Designing a minibinder against Cmr5

The target is the CRISPR system CMR subunit Cmr5, from Sulfolobales.

Target sequence: MTEVQEEKDYKLAIEAFNLVYNALDKKAREKFRSRARDMVEEIYTSGFIPTLFYIISKAGLENNNDKLTALLNSPSSKSIDLGSSDEASYMAYLFVILYYLSERNIINKEFLINKLKNNRLELIDKLYELSPIISARIKRYLMAIKRLAEALIEVR

Starting minibinder: SPIIFLGSSMSYEEKIKEVEKALEEHKDVKNIIIITEDGSEEYPASEALEIVKKAIEETPKTPGYFISVFENRLVFFPDEGVSAQKLKN

Structure prediction before any mutation:
């Protein structure tokens, strides 16, 4: 069972994708598929931090913070609905990023939820501080998210 | 849908049995999707066992495989990529 460590990035990608899939309606899923493709490419061309700040700016956290923190706090809950908007797709992608950080113990989950609620500037500073570690470790996971989205979310 | 890991400690026959179990538990599955290193390949559910066997045989160095069901689709995700070219041979 120690091989569980070697599998962890792909397992987390499947978990996160399943959570997002269930939290979005059909139309918002299509937008999430675009986010999953475009944000990976943006990370490769512009770097992790500028891409993350763009995602945060598009997620509408002033109005949607409670949905995001609820999903992070109780991810197995099937009652959480991120909505159907373009904002929801960005919030879902932000969730995918933050889920990885908390599950790999890069950022403490309780710290993350607290700072999302109470001091987003402090969270942003922490993410900036950790950006070399995050950038080095997250790309395989986000590529898996992209592949799952492209395979499982249909677009007309 | 639960994620099942088919690790290197499982025999070939045990891995196939788990896939059969997933298909039996989810009779509404219409397609299997194999996640490859360059995308994905989709096959009818009637071909699922043949394709999974081929994917396992063509990836002897992989640490394992994940399976999960998304609506009417069974997803088979090798821990390391499998080439779309190898599946078509």
């Amino acid at each position: 069972m120690t091989e569980v460590q070697e599998e962890k990035d792909y397992k987390l990608a499947i978990e996160a994708f399943n959570l997002v899939y269930n939290a979005l309606d059909k139309k918002a899923r299509e937008k999430f598929r675009s986010r999953a493709r475009d944000m990976v490419e943006e990370i490769y061309t512009s770097g992790f931090i500028p891409t993350l700040f763009y995602i945060i700016s598009k997620a509408g956290l002033e109005n949607n913070n409670d949905k995001l923190t609820a999903l992070l706090n109780s991810p197995s809950s099937k009652s959480i609905d991120l909505g159907s908007s373009d904002e929801a797709s960005y919030m879902a992608y932000l969730f995918v990023i933050l889920y990885y950080l908390s599950e790999r113990n890069i950022i403490n989950k309780e710290f993350l939820i607290n700072k999302l609620k109470n001091n987003r500037l402090e969270l942003i500073d922490k993410l900036y501080e950790l950006s070399p570690i995050i950038s080095a470790r997250i790309k395989r996971y986000l590529m898996a998210i992209k592949r799952l989205a492209e395979a499982l979310i249909e677009v007309r | 849908s639960p994620i099942i890991f088919l690790g290197s400690s499982m025999s070939y026959e045990e891995k196939i049995k788990e896939v059969e179990k997933a298909l039996e538990e989810h009779k509404d599955v219409k397609n299997i999707i194999i996640i490859t290193e360059d995308g994905s390949e989709e096959y009818p559910a009637s071909e699922a066992l043949e394709i999974v066997k081929k994917a396992i045989e063509e990836t002897p160095k992989t640490p394992g495989y994940f399976i999960s069901v998304f609506e009417n689709r069974l997803v088979f995700f090798p821990d390391e990529g499998v080439s779309a070219q190898k599946l078509k041979n």

All structures here are computed, and every judgment about binding comes from calculation rather than measurement.

1. The first variant carries Glu71Gly. Glu71, in a binder loop, rests against target Tyr21, hydrogen-bonds to it and forms a salt bridge with target Arg29. The variant is a poorer predicted binder than the starting design, which is kept. The model cannot place it confidently, plausibly because glycine has no side chain for these interactions and loosens the loop.

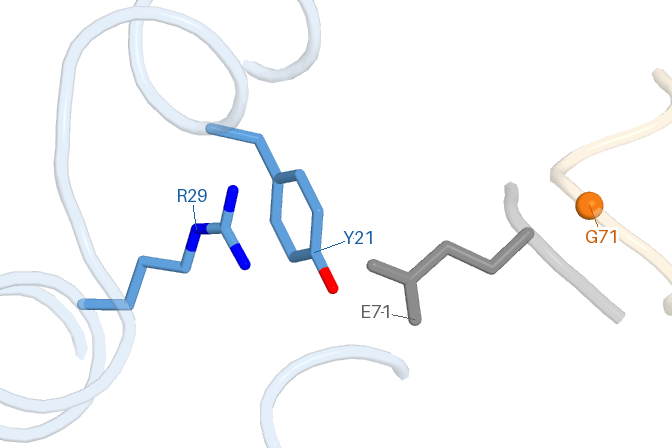
Glu71Gly, with the old side chain in gray, the new residue in orange, and target Tyr21 and Arg29 in blue. Dashes in these pictures mark polar contacts in a single prediction; the text counts only contacts that most of the models share.

2. Ser68Lys changes a residue on binder strand 4 that has no consistent contact with the target. Predicted affinity is higher, and this becomes the best design so far. Lys68 lies against target Ile14 and Asn18. No salt bridge appears, so the likely benefit is reach: the long hydrocarbon stem of lysine spans a gap that serine cannot.

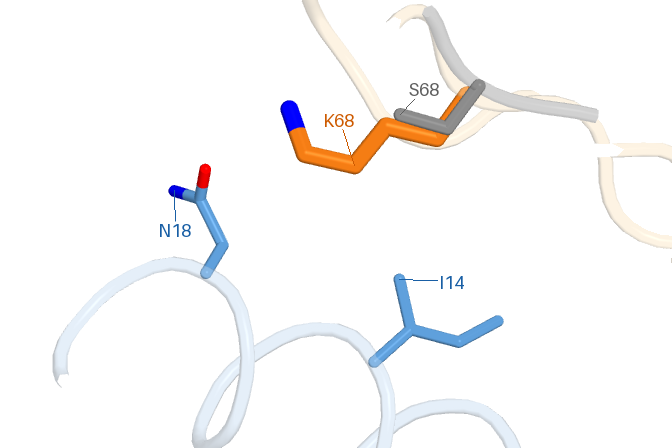
Ser68Lys beside target Ile14 and Asn18.

3. Glu42Lys reverses a charge on binder strand 3, where the glutamate makes no lasting target contact. The variant scores far above the best design so far, and Lys42 is carried forward with Lys68. The new lysine only grazes target Glu154, too little contact to explain the gain. A more favorable charge near that acidic residue may contribute.

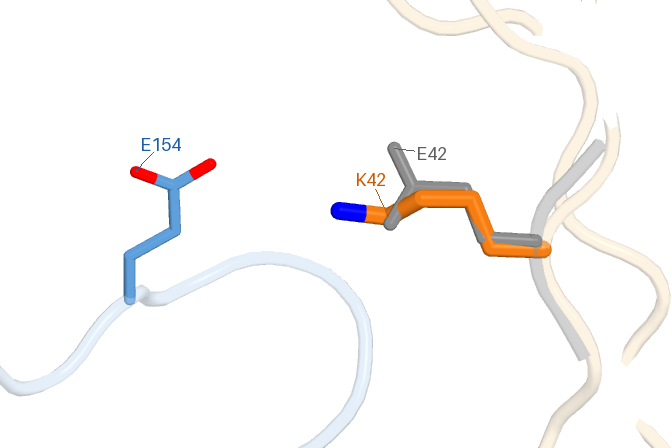
Glu42Lys with target Glu154.

4. Ile3Arg/Phe70Ile alters two hydrophobic binder residues. Ile3, in a loop, touches target Ile14 and Glu15, while Phe70 on strand 4 covers target Ile14, Phe17, Asn18 and Leu152. Predicted affinity is much lower, and both mutations are dropped. Arg3 finds no stable partner, and Ile70 reaches target Tyr21 but gives up Ile14 and Leu152. Lost hydrophobic packing at either position could be responsible.

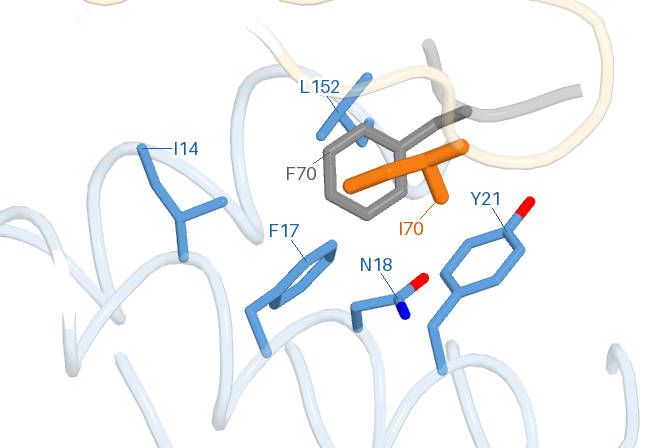
Phe70Ile among target Ile14, Phe17, Asn18, Tyr21 and Leu152.

5. Glu71Gly is now made in the binder carrying both new lysines, where Glu71 still engages target Tyr21 and Arg29. By the model, this variant is far less likely to bind than the best design so far. Gly71 holds neither partner, and a new contact between binder Asp79 and target Tyr10 apparently cannot compensate. The glutamate stays.

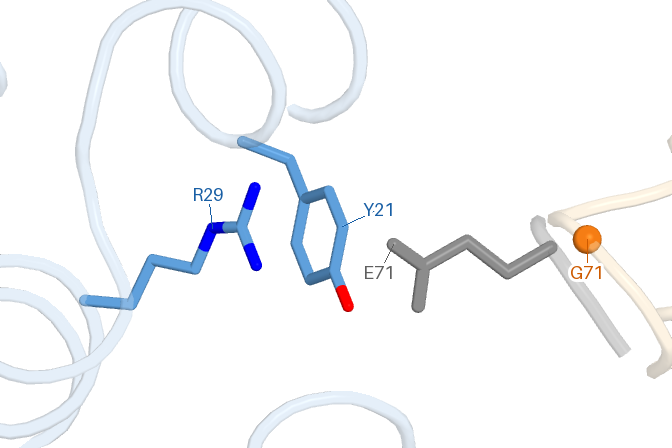
Glu71Gly in the updated binder, with target Tyr21 and Arg29.

6. Lys68Asp/Glu71Arg reverses two binder charges, the first beside target Ile14 and Asn18, the second beside target Tyr21 and Arg29. The pair scores far below the best design so far and is discarded. No reliable binding arrangement emerges, so new contacts cannot be read. Aspartate may be too short and polar for Ile14, and arginine may repel Arg29.

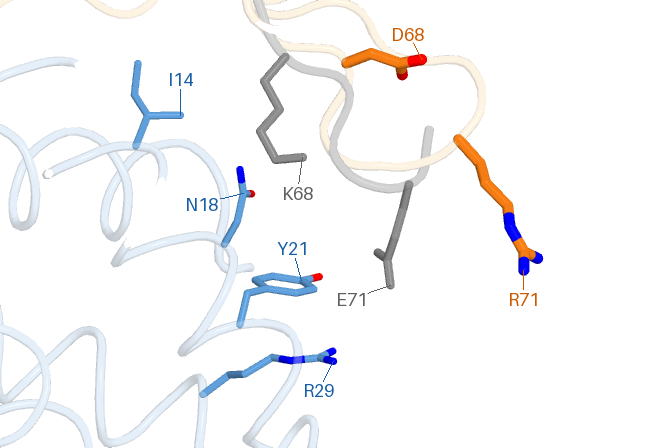
Lys68Asp/Glu71Arg with target Ile14, Asn18, Tyr21 and Arg29.

7. Phe5His/Phe66Arg replaces two binder rings. Phe5 on strand 1 leans on target Glu7, and Phe66 on strand 4 spans target Glu7, Tyr10, Lys11 and Ile14. The result is a much poorer predicted binder, so both phenylalanines remain. His5 hydrogen-bonds to Glu7, and Arg66 forms a salt bridge with it but leaves Tyr10. Polar bonds must compete with water, and here they probably fail to repay the lost packing.

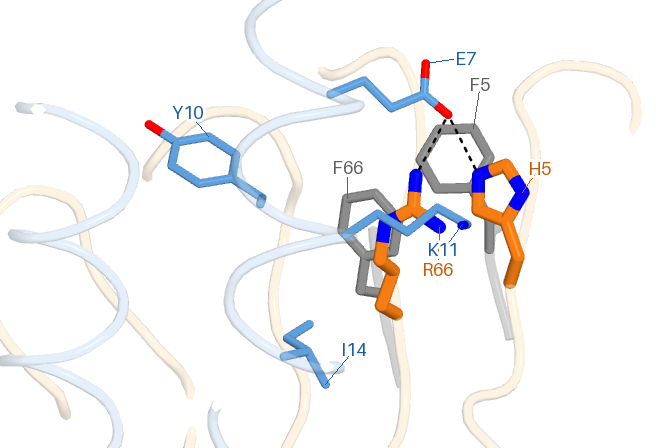
Phe5His/Phe66Arg with target Glu7, Tyr10, Lys11 and Ile14.

8. In Lys68Phe/Asp79Val, the binder's outgoing lysine touches target Ile14 and Asn18, and its loop aspartate sits against the similarly charged target Glu7. This variant is a better predicted binder, and both mutations are carried forward. Phe68 bridges target Ile14 and Leu152. Val79 rests on target Tyr10, with backbone hydrogen bonds to Tyr10 and Arg147. Added hydrophobic contact and relief of repulsion may both help, but this comparison cannot separate them.

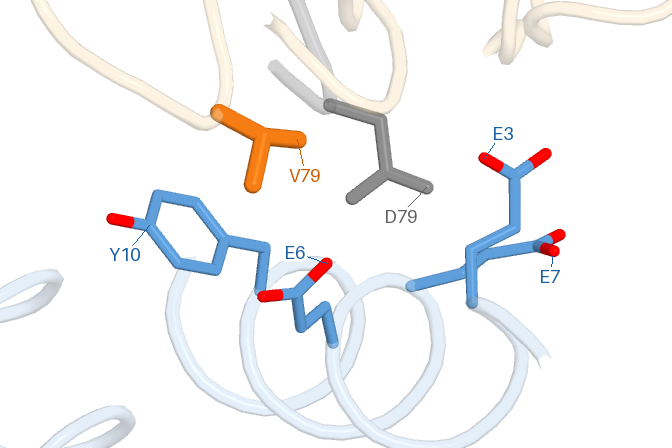
Asp79Val with target Glu3, Glu6, Glu7 and Tyr10.

9. Phe68Leu/Phe70Tyr changes neighbors on binder strand 4. Phe68 contacts target Ile14 and Leu152, and Phe70 now contacts target Phe17, Tyr21 and Leu152. The variant scores far below the best design so far and is set aside. Tyr70 keeps those partners and adds a hydrogen bond to target Asn18, whereas Leu68 touches only Ile14. Binder Arg73 also loses its salt bridge to target Glu154. Either the smaller leucine or the added hydroxyl could disturb the fit.

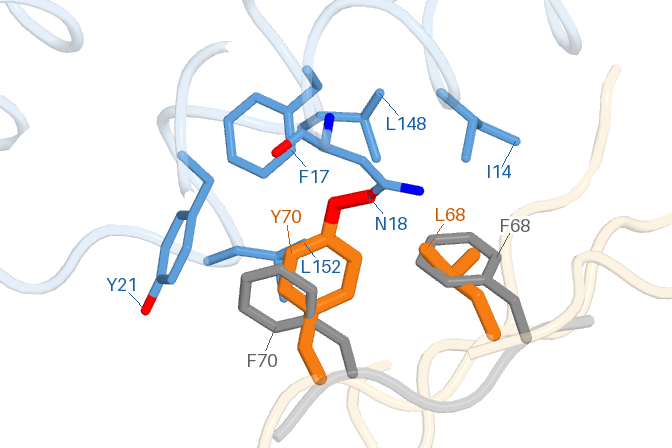
Phe68Leu/Phe70Tyr among target Ile14, Phe17, Asn18, Tyr21 and Leu152.

10. Ser8Asn/Phe77Ala involves a binder loop serine that hydrogen-bonds to target Glu3, and a strand 5 ring nestled among target Tyr10, Ile14, Ala144, Arg147 and Leu148. Predicted affinity is far lower, and neither mutation is kept. The binder shifts, Asn8 makes a backbone hydrogen bond to target Glu7, and Ala77 has no persistent contact. Removing the ring is the likelier cause, though it is not isolated here.

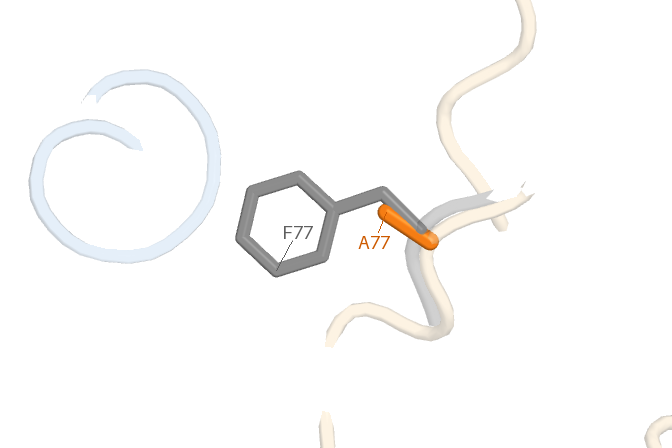
Phe77Ala, with the previous binder overlaid on the new pose and no target residue near enough to draw.

11. Phe77Pro alone replaces that same binder ring between the target's helices. The model makes this variant much less likely to bind, so Phe77 stays. Proline does not engage the target, and the binder docks differently. The ring appears to be an anchor, although proline, lacking a backbone amide hydrogen, may also distort the strand.

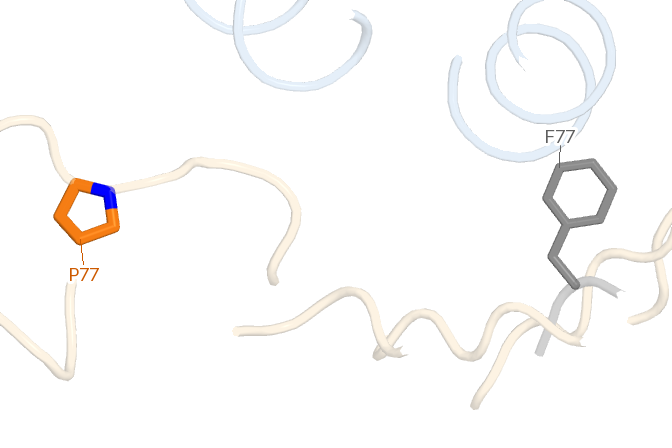
Phe77Pro, with the previous binder superposed on the new pose and no target residue within drawing range.

12. Phe68Val/Pro78Lys changes the binder ring bridging target Ile14 and Leu152, and a strand 5 proline whose backbone hydrogen-bonds to target Arg147. This is a far poorer predicted binder than the best design so far and is not retained. In a shifted pose, Lys78 forms a salt bridge with target Glu6, while Val68 falls out of contact. Valine is probably too short, though the lysine may share responsibility.

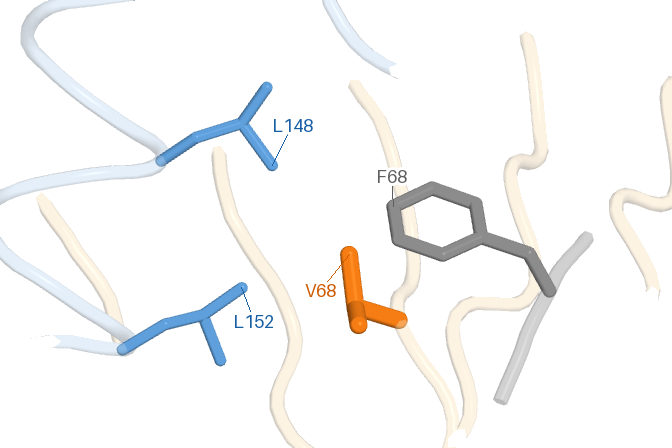
Phe68Val with target Leu148 and Leu152, the previous binder overlaid on the new pose.

13. Val79Asp restores the binder's original residue where valine touches target Tyr10 and makes backbone hydrogen bonds to Tyr10 and Arg147. Predicted affinity is lower, and valine is kept. Asp79 retains the Tyr10 interactions but loses the Arg147 bond and lies near target Glu6. This reversal isolates a contribution from Val79, probably through keeping negative charge away from an acidic patch.

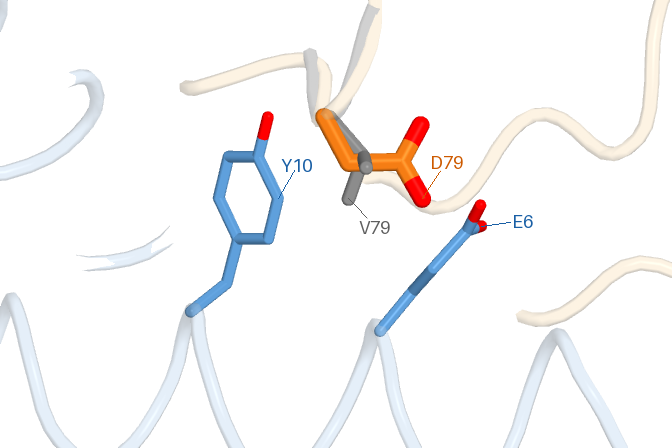
Val79Asp beside target Glu6 and Tyr10.

14. Phe5Arg puts a positive charge where the binder's ring lies against target Glu7. It scores far below the best design so far and is dropped. Arg5 keeps the contact and adds a salt bridge, but binder Pro78 and Val79 lose their backbone bonds to target Arg147. The local charge pair seems to come at the expense of fit elsewhere.

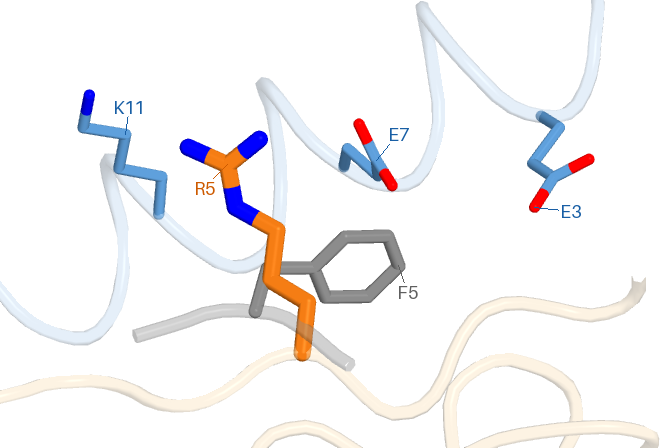
Phe5Arg with target Glu3, Glu7 and Lys11.

15. Ile35Trp enlarges a residue on binder strand 2 that touches target Ala151. Binding is much less likely by the model, and isoleucine remains. Trp35 lies on target Arg147 instead, while binder Ile33, Pro63 and Phe77 lose contact with target Leu152, Glu6 and Leu148, respectively. The bulky indole may prop the surfaces apart.

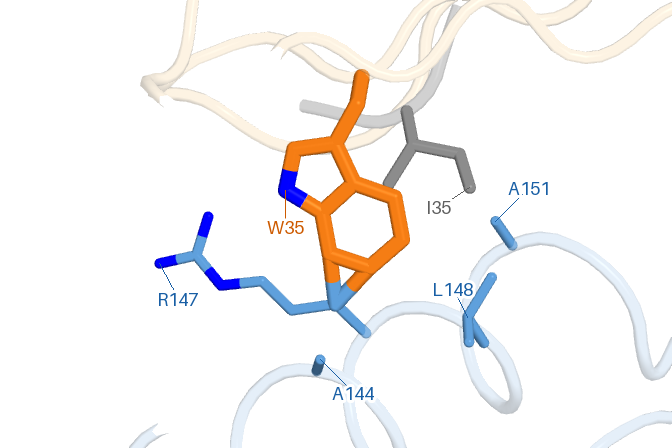
Ile35Trp with target Ala144, Arg147, Leu148 and Ala151.

16. Thr36Trp enlarges a binder loop residue that only brushes target Arg147. Predicted affinity is essentially unchanged, and the best design so far keeps its threonine. Trp36 is equally peripheral. Among other adjustments, binder Glu80 gains a salt bridge to target Arg140 while binder Val79 loses its backbone bonds to the target, so gains and losses may cancel.

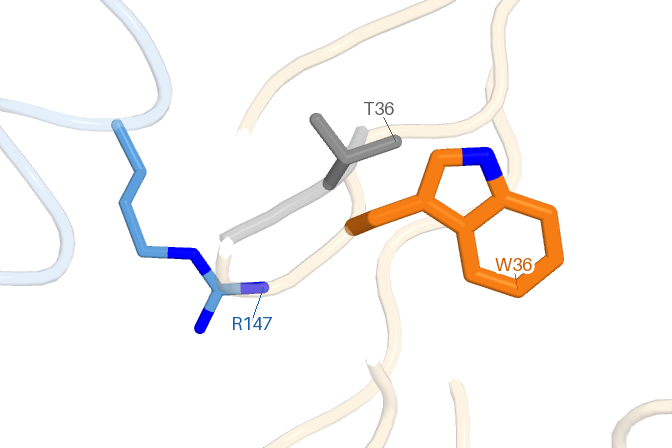
Thr36Trp beside target Arg147.

17. Asp38Arg/Phe70Met changes a binder loop aspartate with no regular target partner, and the ring that meets target Phe17, Tyr21 and Leu152. The variant is a much poorer predicted binder and is discarded. The pose shifts, Arg38 remains unengaged, and Met70 retains only Leu152. Flexible methionine probably cannot replace the broad ring, although an effect of the charge reversal cannot be excluded.

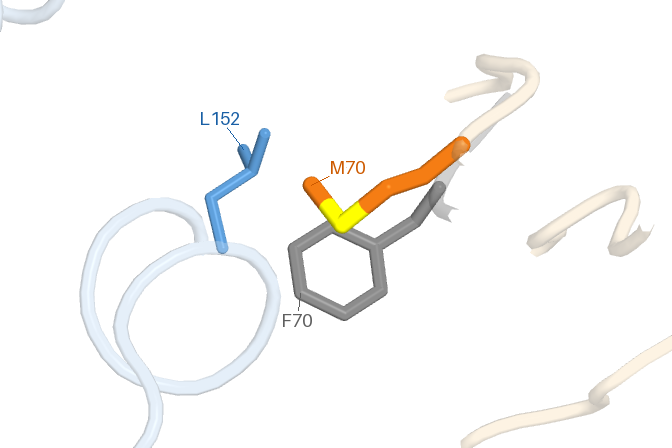
Phe70Met with target Leu152, the previous binder superposed on the new pose.

The best design overall is variant 8, which carries Glu42Lys/Ser68Phe/Asp79Val relative to the start. Its predicted affinity is far higher than that of the starting design, and its interface is modelled with confidence.

Final minibinder: SPIIFLGSSMSYEEKIKEVEKALEEHKDVKNIIIITEDGSEKYPASEALEIVKKAIEETPKTPGYFIFVFENRLVFFPVEGVSAQKLKN

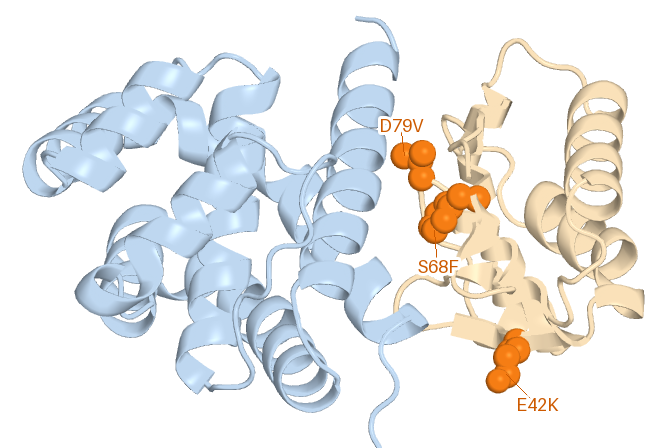
The final complex, with the target in pale blue, the binder in pale orange and the side chains changed by Glu42Lys/Ser68Phe/Asp79Val as orange spheres.

The predictions favor a binder whose strands lay aromatic side chains across the Cmr5 helices. Binder Phe77 sits among target Tyr10, Ile14, Ala144, Arg147 and Leu148. Binder Phe68 bridges target Ile14 and Leu152, and binder Phe70 covers target Phe17, Tyr21 and Leu152. The binder's Phe5 and Phe66 extend this surface toward target Glu7. The support for phenylalanine at positions 66, 68 and 70 comes from paired mutations, so their individual shares are uncertain.

Around this core, the model prefers glutamate at binder position 71 to hydrogen-bond with target Tyr21, lysine over glutamate at 42 near target Glu154, and valine over aspartate at 79 near target Glu6 and Glu7. Position 35 suits isoleucine much better than tryptophan, whereas peripheral position 36 tolerates bulk without benefit. The predictions argue against shrinking the central rings, removing the Glu71 side chain, placing acids beside the target's glutamates, or trading aromatic packing for a salt bridge or hydrogen bond.